The target was the Stage 0 sporulation protein A homolog from Roseburia sp. AM23-20.

Target sequence: MILTVGKKSGKKTEDISFAGKRILLVEDHPLNVIVAKGLLEKKQFEVVTAENGRKAVELVENFPEYYFDAVLMDIRMPVLDGIGAARELRALDREDVKDLPIIAMTANAGEEDRKQTREAGMNEHLAKPIDPKLLYATLQKFILS

Starting binder sequence: SDEARRLIRALRDGSADYDEAYALVRIFLREFYSPELLDDFDEWAARHPRDSPDAIEEIADWLERRVGGQ

Computed backbone of the complex, before any changes:
């Protein structure tokens, strides 16, 4: 007789682990960096930060292919904004950046913003302030599927 | 915790507006502490003027008293 202890199938966002996954967080406001980084590390991400779009592009260029599993990127930043950074990332002569998930963070999550981010090569957008449940569900969709 | 100390310092540096600071502190308390502490914060904030020139500093002071331990 084989006894099987059944467990409910199904995975909730609070049970998700991103151990071994790396994310590039692109955000110029210290308060937002602290909260977003904390949320990501709570789910075991390794987090690298960039303070603007220029630094984000430089980091990806200087790291090995497939080093980052996703980019979480604010739209409005000094030096190079998130739209410009996404375009530059997609234009790099590297295989990994073709399918690298780029998730925008925006104060305005309307249809106009969605069109603009999609045209720049971003995969999804999240409204600020970031809802932790939506953040984790979005990252699960693009990284763990 | 180091994250709490960094948050308190960032609040005091004065770069965020009140609505942003309030929302981020609420997320921080919910995710890293408890619903009870979040309720305490909301009750405290309801009694403290948001349009005061010191409103964000008062949030930082409140946070330091509750979670800013060594």
């Amino acid at each position: 007789m084989i006894l099987t202890v059944g467990k409910k199938s199904g995975k909730k966002t609070e049970d998700i682990s991103f151990a071994g996954k790396r994310i590039l967080l692109v955000e110029d406001h210290p308060l937002n960096v602290i909260v977003a980084k904390g949320l990501l590390e709570k789910k075991q991400f390794e987090v690298v930060t960039a303070e603007n779009g220029r630094k984000a592009v430089e980091l990806v260029e200087n790291f090995p292919e497939y080093y980052f599993d996703a980019v979480l990127m604010d739209i409005r930043m000094p030096v190079l904004d998130g739209i410009g950074a996404a375009r530059e990332l997609r234009a790099l002569d590297r295989e990994d950046v073709k399918d690298l998930p780029i998730i925008a963070m925006t104060a305005n999550a309307g249809e106009e913003d969605r069109k603009q981010t999609r045209e720049a090569g971003m995969n999804e957008h999240l409204a600020k302030p970031i809802d932790p449940k939506l953040l984790y569900a979005t990252l699960q969709k693009f990284i763990l599927s | 915790s180091d994250e709490a100390r960094r948050l308190i310092r960032a609040l005091r540096d004065g770069s965020a507006d009140y609505d942003e600071a309030y929302a981020l502190v609420r997320i921080f308390l919910r995710e890293f502490y408890s619903p009870e502490l979040l309720d305490d914060f909301d009750e405290w904030a309801a009694r403290h003027p948001r349009d005061s020139p010191d409103a964000i500093e008062e949030i930082a002071d409140w946070l330091e008293r509750r979670v800013g331990g060594q």

Nothing here was measured in the laboratory: all structures and all effects on binding were computed predictions.

The first trial changed the binder's aspartate 13 to threonine, at the end of helix 1, and glycine 14 to serine, in the following loop. Neither original residue had a steady contact with the target. The design ranked better and became the best design so far. Ser14 now rested against the target's Pro30, while Thr13 stayed out of contact and the binder's Leu7 lost its contact with the target's Leu31. A small side chain where glycine had none plausibly added useful surface, though the replacements were not tested separately.

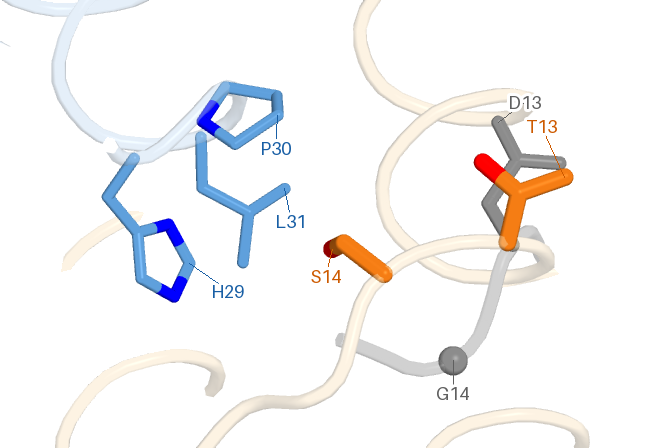
Glycine 14 to serine and aspartate 13 to threonine near the target's His29, Pro30 and Leu31, with old side chains gray, new ones orange and target residues blue. Dashes in these pictures mark polar contacts in a single prediction; the discussion ignores those that don't recur across predictions.

Trial 2 combined glutamate 3 to glutamine, alanine 16 to proline, glutamate 20 to glutamine and isoleucine 27 to proline. Glu3 lay near a like charge, the target's Glu41, and Ala16 grazed the target's His29 and Leu31. In helix 2, Glu20 hydrogen-bonded to the target's Asn32, and Ile27 lay against its Val35, Leu39 and Pro132. The variant came out far behind in the prediction and was dropped. It could not be placed on the target with confidence. Proline lacks the backbone NH that a helix needs, so Pro27 was a likely culprit.

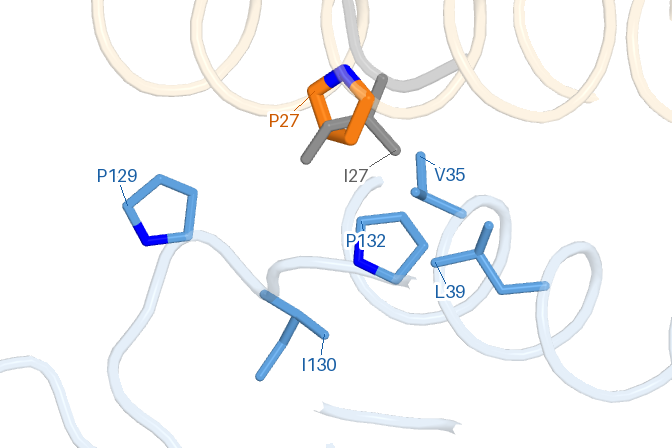
Isoleucine 27 to proline, with the target's Val35, Leu39, Pro129, Ile130 and Pro132.

Trial 3 changed glutamate 20 to leucine and alanine 23 to aspartate, both in helix 2. Glu20 made the hydrogen bond to the target's Asn32, and Ala23 touched the target's Pro129. Predicted affinity increased, and both replacements were carried forward. Leu20 gave up the hydrogen bond to lean on the target's His29, Asp23 kept the Pro129 contact, and the binder's Ile27 eased off the target's Val35. Leucine is easier to withdraw from water than a charged glutamate, which may have outweighed the lost bond.

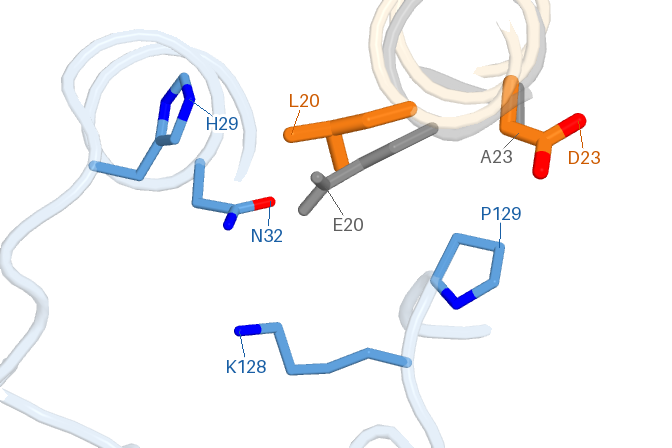
Glutamate 20 to leucine and alanine 23 to aspartate, with the target's His29, Asn32, Lys128 and Pro129.

In trial 4 the replacements were arginine 6 to isoleucine, leucine 11 to histidine, leucine 24 to serine and glutamate 31 to arginine. On the target, Arg6 touched Ile34, Leu11 touched Leu31, and Leu24 covered Leu31, Asn32 and Val35. The binder's Glu31 lay against the target's Leu39 and Pro132 and held its Lys42 through a salt bridge and a backbone hydrogen bond. This design ranked far worse, and no reliable arrangement of the complex emerged. Putting a positive charge opposite Lys42 was one probable cause.

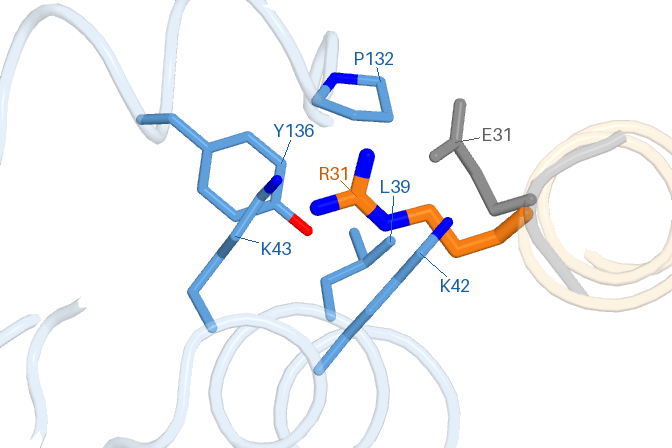
Glutamate 31 to arginine, laid onto the earlier design's pose, with the target's Leu39, Lys42, Lys43, Pro132 and Tyr136.

Trial 5 made the replacements alanine 10 to phenylalanine, isoleucine 27 to aspartate and phenylalanine 32 to arginine. Ala10 sat against the target's Leu31, Ile27 brushed the surface around the target's Val35, Leu39 and Pro132, and Phe32 lay across its Gly38, Leu39 and Lys42. Predicted affinity decreased sharply, and the binder's placement became uncertain. Charges aimed at a largely nonpolar surface would be costly to bury, and a ring at position 10 may not have fitted.

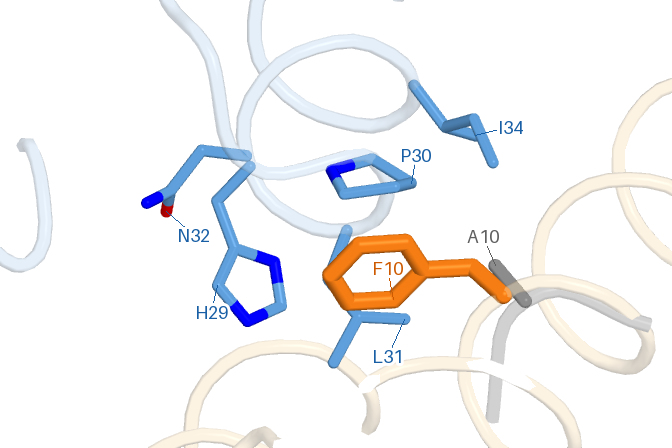
Alanine 10 to phenylalanine, laid onto the earlier design's pose, with the target's His29, Pro30, Leu31, Asn32 and Ile34.

Trial 6 changed alanine 21 to valine and phenylalanine 32 to tyrosine. Ala21 only skimmed the target's Leu31, whereas Phe32 covered the target's Gly38, Leu39 and Lys42. The design ranked far worse. Val21 remained marginal, and Tyr32 traded the ring's packing for a hydrogen bond to the backbone of Gly38. The binder's Arg6 and Ala10 also lost their contacts. The added hydroxyl may have pushed the ring off its seat, a reminder that a new hydrogen bond need not be a net gain.

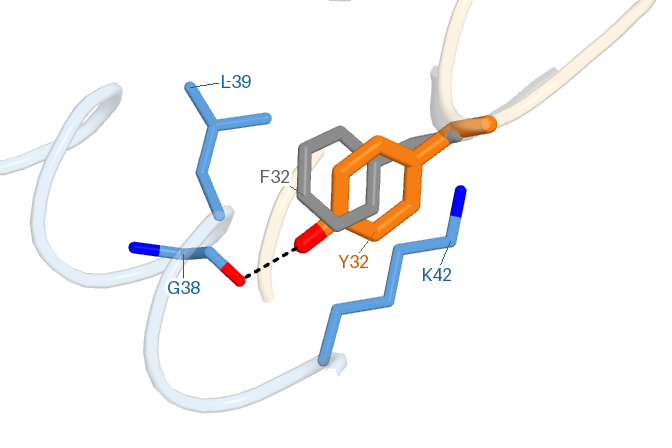
Phenylalanine 32 to tyrosine, with the target's Gly38, Leu39 and Lys42.

Trial 7 brought together leucine 11 to isoleucine, aspartate 23 to glycine, leucine 24 to asparagine and phenylalanine 32 to asparagine. Both leucines touched the target's Leu31, with Leu24 also reaching its Asn32 and Val35. Asp23 met the target's Pro129, and Phe32 its Gly38, Leu39 and Lys42. In the prediction the variant came out far behind, with no dependable position on the target. It probably shed too much nonpolar surface at once, and glycine may have loosened helix 2.

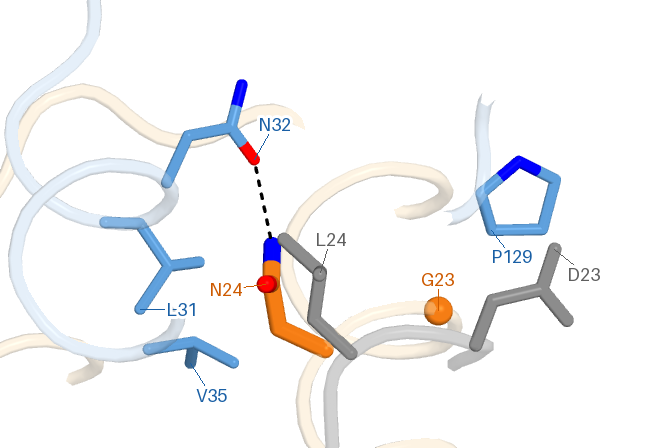
Leucine 24 to asparagine and aspartate 23 to glycine, with the target's Leu31, Asn32, Val35 and Pro129.

Trial 8 changed aspartate 23 to serine and leucine 24 to alanine, neighbors that touched, respectively, the target's Pro129 and its Leu31, Asn32 and Val35. Predicted affinity decreased, and the pair was not kept. Ser23 still met Pro129, but Ala24 scarcely reached Val35. The binder's Leu20 and Ile27 picked up the target's Leu31 and Val35, while its Phe32 lost the target's Leu39. That rearrangement may not have fully covered the space the leucine left.

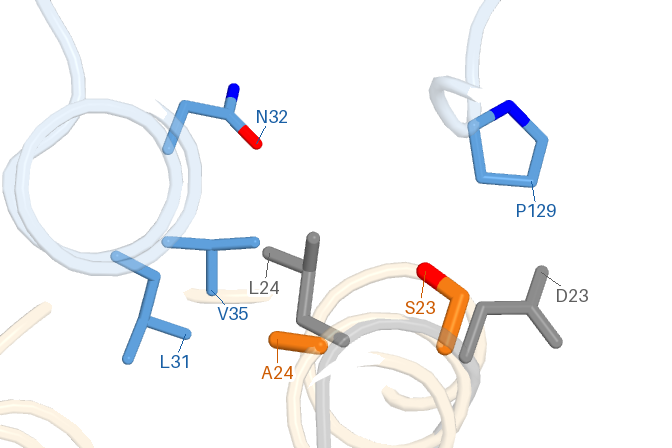
Leucine 24 to alanine and aspartate 23 to serine, with the target's Leu31, Asn32, Val35 and Pro129.

Trial 9 comprised glutamate 3 to arginine, serine 14 to glycine, alanine 16 to threonine and leucine 24 to aspartate. Glu3 was near the target's Glu41, Ser14 touched its Pro30, Ala16 grazed its His29 and Leu31, and Leu24 covered its Leu31, Asn32 and Val35. The result ranked far worse. Arg3 formed a salt bridge with Glu41 and touched the target's Gly38, but Gly14 and Thr16 made no steady contact. Asp24 kept the leucine's neighbors, so the likely cost was a charge pressed against nonpolar side chains, along with the lost Pro30 contact.

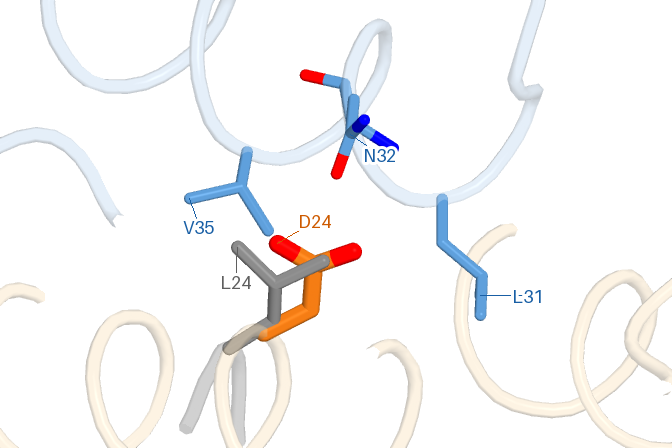
Leucine 24 to aspartate, with the target's Leu31, Asn32 and Val35.

Trial 10 changed leucine 7 to isoleucine, leucine 24 to methionine and glutamate 31 to tryptophan. Leu7 touched the target's Ile34, Leu24 its Leu31, Asn32 and Val35, and Glu31 paired with its Lys42 beside Leu39 and Pro132. Predicted affinity decreased by a wide margin. Ile7 kept Ile34, and Met24 held only Val35. Trp31 spread over the target's Leu39, Pro132, Lys133 and Tyr136 but made neither bond to Lys42, which suggested that extra surface was a poor substitute for that pairing.

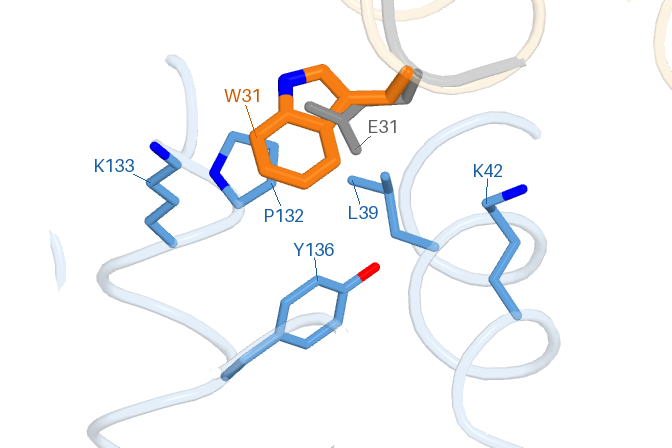
Glutamate 31 to tryptophan, with the target's Leu39, Lys42, Pro132, Lys133 and Tyr136.

Trial 11 returned to two of those positions, with leucine 24 to isoleucine, facing the target's Leu31, Asn32 and Val35, and glutamate 31 to alanine, facing its Leu39, Lys42 and Pro132. It came out far behind in the prediction. Ile24 retained Leu31 and Val35, but Ala31 kept only the backbone hydrogen bond to Lys42, and the binder's Leu7 and Ala10 lost their contacts. The missing salt bridge was again a plausible cause.

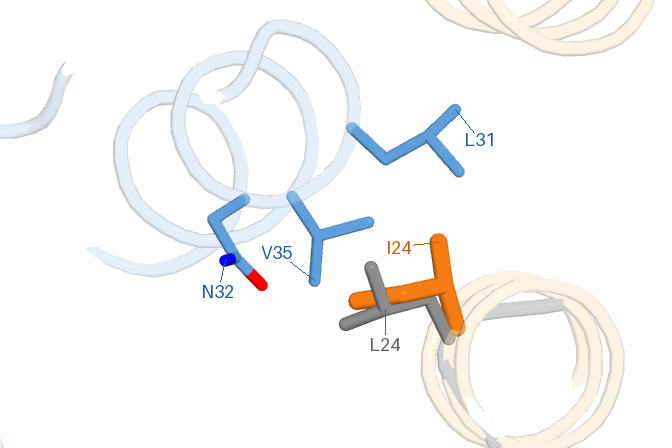
Leucine 24 to isoleucine, with the target's Leu31, Asn32 and Val35.

In trial 12 the replacements were leucine 7 to phenylalanine and aspartate 23 to methionine. Leu7 touched the target's Ile34, and Asp23 the target's Pro129. The design ranked far worse. Phe7 reached the target's Leu31, Ile34 and Val35, Met23 stayed on Pro129, and the binder's Arg6 lost Ile34. These contacts did not explain so large a drop.

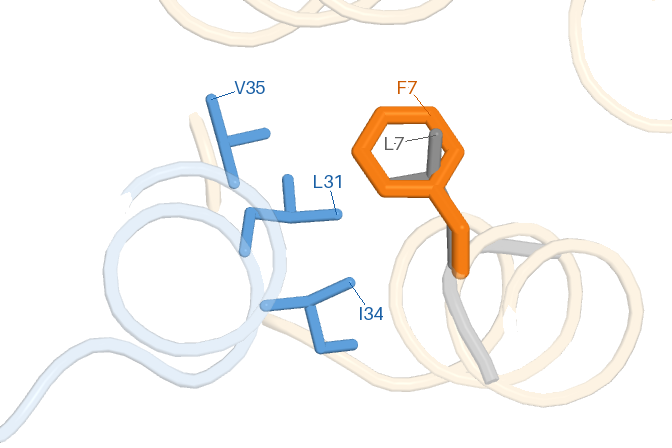
Leucine 7 to phenylalanine, with the target's Leu31, Ile34 and Val35.

Trial 13 changed leucine 7 to valine, alanine 10 to valine, leucine 20 to glutamine and leucine 24 to valine. In that order, the old residues touched the target's Ile34, its Leu31, its His29, and its Leu31, Asn32 and Val35. A large decrease in predicted affinity followed. Val7 nearly lost contact, Val10 extended to the target's Pro30 and Ile34, Gln20 hydrogen-bonded to His29, and Val24 lost Asn32. Valine branches close to the backbone and suits helices less well than leucine or alanine, so three together may have strained the binder.

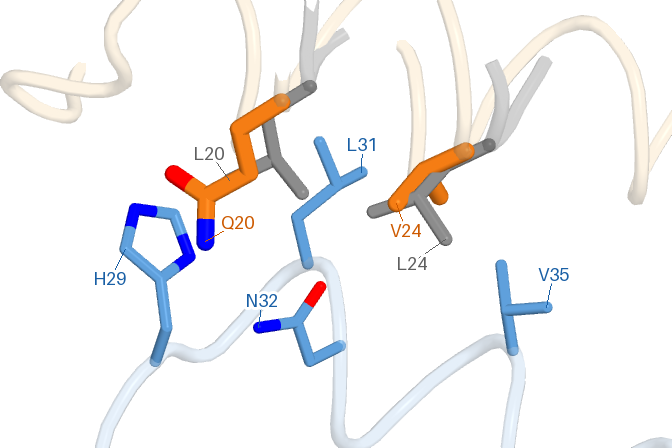
Leucine 24 to valine and leucine 20 to glutamine, with the target's His29, Leu31, Asn32 and Val35.

Trial 14 combined arginine 6 to glutamine, serine 14 to threonine, leucine 20 to tyrosine and leucine 24 to arginine. Arg6 touched the target's Ile34, Ser14 its Pro30, Leu20 its His29, and Leu24 its Leu31, Asn32 and Val35. The variant ranked far worse. Gln6 kept Ile34, Thr14 shifted to Leu31, and the binder's Ala10 lost Leu31. Tyr20 and Arg24 both lay against Leu31 and hydrogen-bonded to Asn32, but those bonds probably did not repay burying bulky polar groups there.

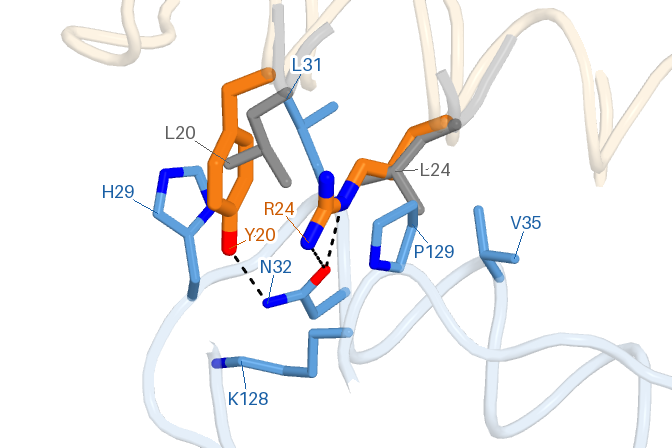
Leucine 24 to arginine and leucine 20 to tyrosine, with the target's His29, Leu31, Asn32, Val35, Lys128 and Pro129.

Trial 15 changed aspartate 17 to threonine, leucine 24 to serine and phenylalanine 28 to isoleucine. Only Leu24 had steady contacts, with the target's Leu31, Asn32 and Val35. The design came out ahead in the prediction and became the best design so far. Thr17 made no steady contact, and Ser24 only brushed Leu31 and Val35. However, the binder's Ile28 and Ile27 now pressed on Val35 and its Leu20 on Leu31, although its Leu7 lost the target's Ile34 and its Phe32 the target's Leu39. The shifts resembled those of trial 8, with Ile28 as a notable addition, so a small residue at 24 may have worked because Ile28 helped cover Val35.

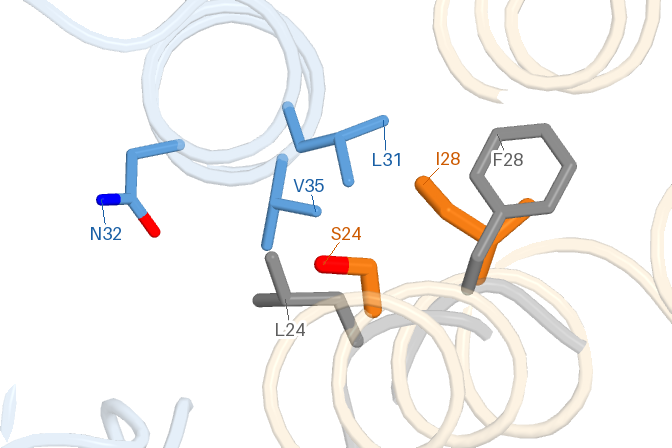
Leucine 24 to serine and phenylalanine 28 to isoleucine, with the target's Leu31, Asn32 and Val35.

Trial 16 made the replacements arginine 6 to alanine, tyrosine 33 to phenylalanine and valine 67 to isoleucine. Arg6 touched the target's Ile34, and the others had no steady contact. The design ranked about the same and was not adopted. Ala6 still met Ile34 while Phe33 and Ile67 stayed clear of the target, suggesting that arginine's long, charged side chain added little.

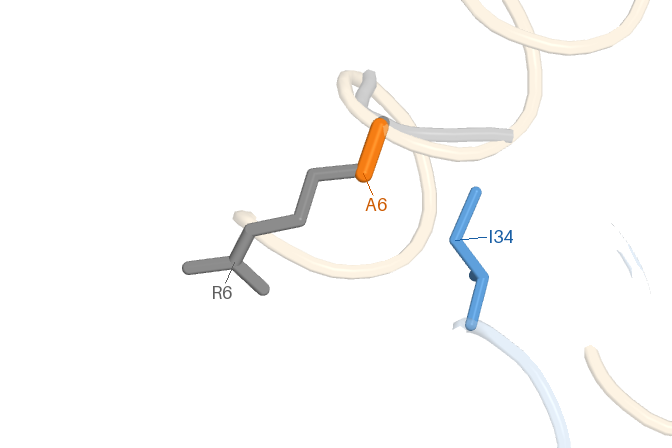
Arginine 6 to alanine, with the target's Ile34.

Trial 17 changed glutamate 3 to leucine, leucine 38 to glycine, glutamate 43 to aspartate and valine 67 to isoleucine. Glu3 sat near the target's Glu41, while the others, in the binder's helices 3 and 4, had no steady target contact. Predicted affinity increased, and all four were carried forward. Of the new residues only Leu3 reached the target, grazing Ile34. The binder's Ser24 settled onto the target's Leu31 and its Phe32 regained the target's Leu39, while its Arg6 left Ile34. Relief of charge repulsion was a reasonable explanation, though the distant replacements could have contributed.

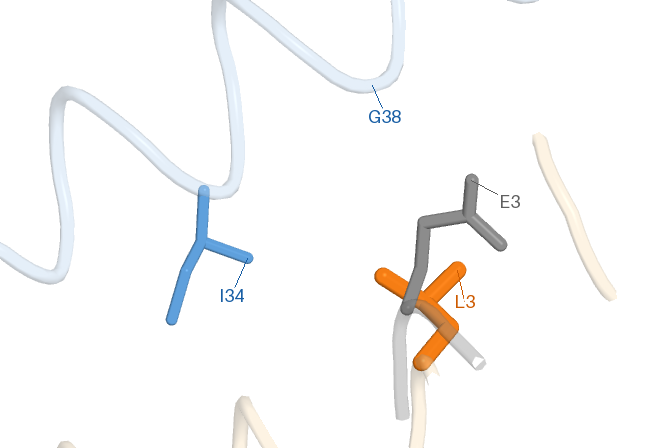
Glutamate 3 to leucine, with the target's Ile34 and Gly38.

Trial 18 changed alanine 21 to leucine and aspartate 23 to tyrosine. Ala21 skimmed the target's Leu31, and Asp23 touched the target's Pro129. The design ranked far worse. Leu21 pressed on Leu31 and Tyr23 on Pro129, but the binder's Leu20 moved from Leu31 to the target's Asn32, its Ser14 lost the target's Pro30, and its Ser15 lost a backbone hydrogen bond to the target's His29. The added bulk probably pried the binder's loop away.

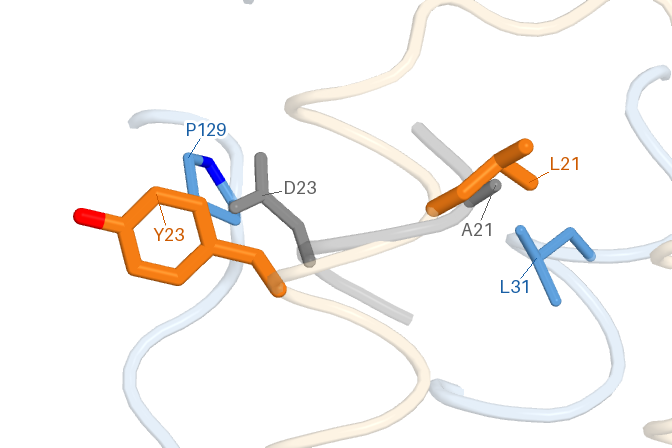
Aspartate 23 to tyrosine and alanine 21 to leucine, with the target's Leu31 and Pro129.

The best design overall came from trial 17 and carried the replacements of trials 1, 3, 15 and 17. It ranked far better than the starting binder, and its interface was predicted with confidence.

Final binder sequence: SDLARRLIRALRTSSATYDLAYDSVRIILREFYSPELGDDFDDWAARHPRDSPDAIEEIADWLERRIGGQ

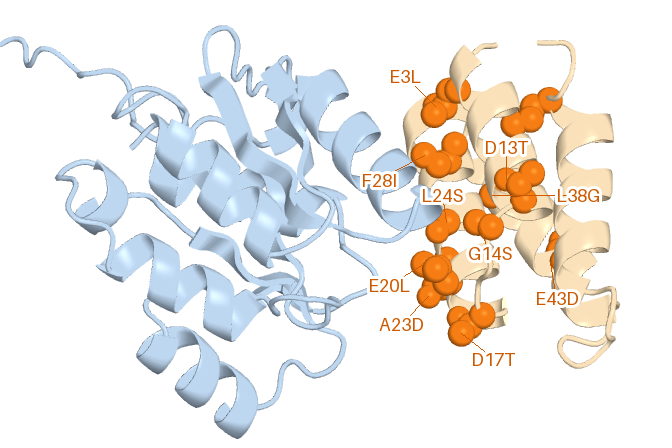
The whole final complex, with the target pale blue, the binder pale orange and side chains that differ from the start as orange spheres.

Taken together, the predictions favored close, mostly nonpolar coverage of the target's helix from Pro30 to Lys42. At one end, the binder's Ala10, Leu11, Leu20 and Ser24 surrounded the target's Leu31, while its Ser14 met the target's Pro30 and its Ser15 and Leu20 engaged the target's His29. In the middle, isoleucines at binder positions 27 and 28 covered the target's Val35, with a small serine at 24 beside them and Asp23 against the target's Pro129. At the other end, the predictions favored a plain phenyl ring at binder position 32, over the target's Gly38 and Leu39, and glutamate at 31 to pair with the target's Lys42. Every variant that altered either of those two ranked far worse, though always alongside other replacements.

The predictions disfavored designs with charges at binder positions 24, 27 or 32, proline within helix 2, or extra bulk at positions 7, 10, 21 and 23. They also leaned against an acidic residue facing the target's Glu41. New hydrogen bonds and larger side chains did not by themselves raise predicted affinity, and the favored designs kept both the packing around the target's Leu31 and the salt bridge to its Lys42.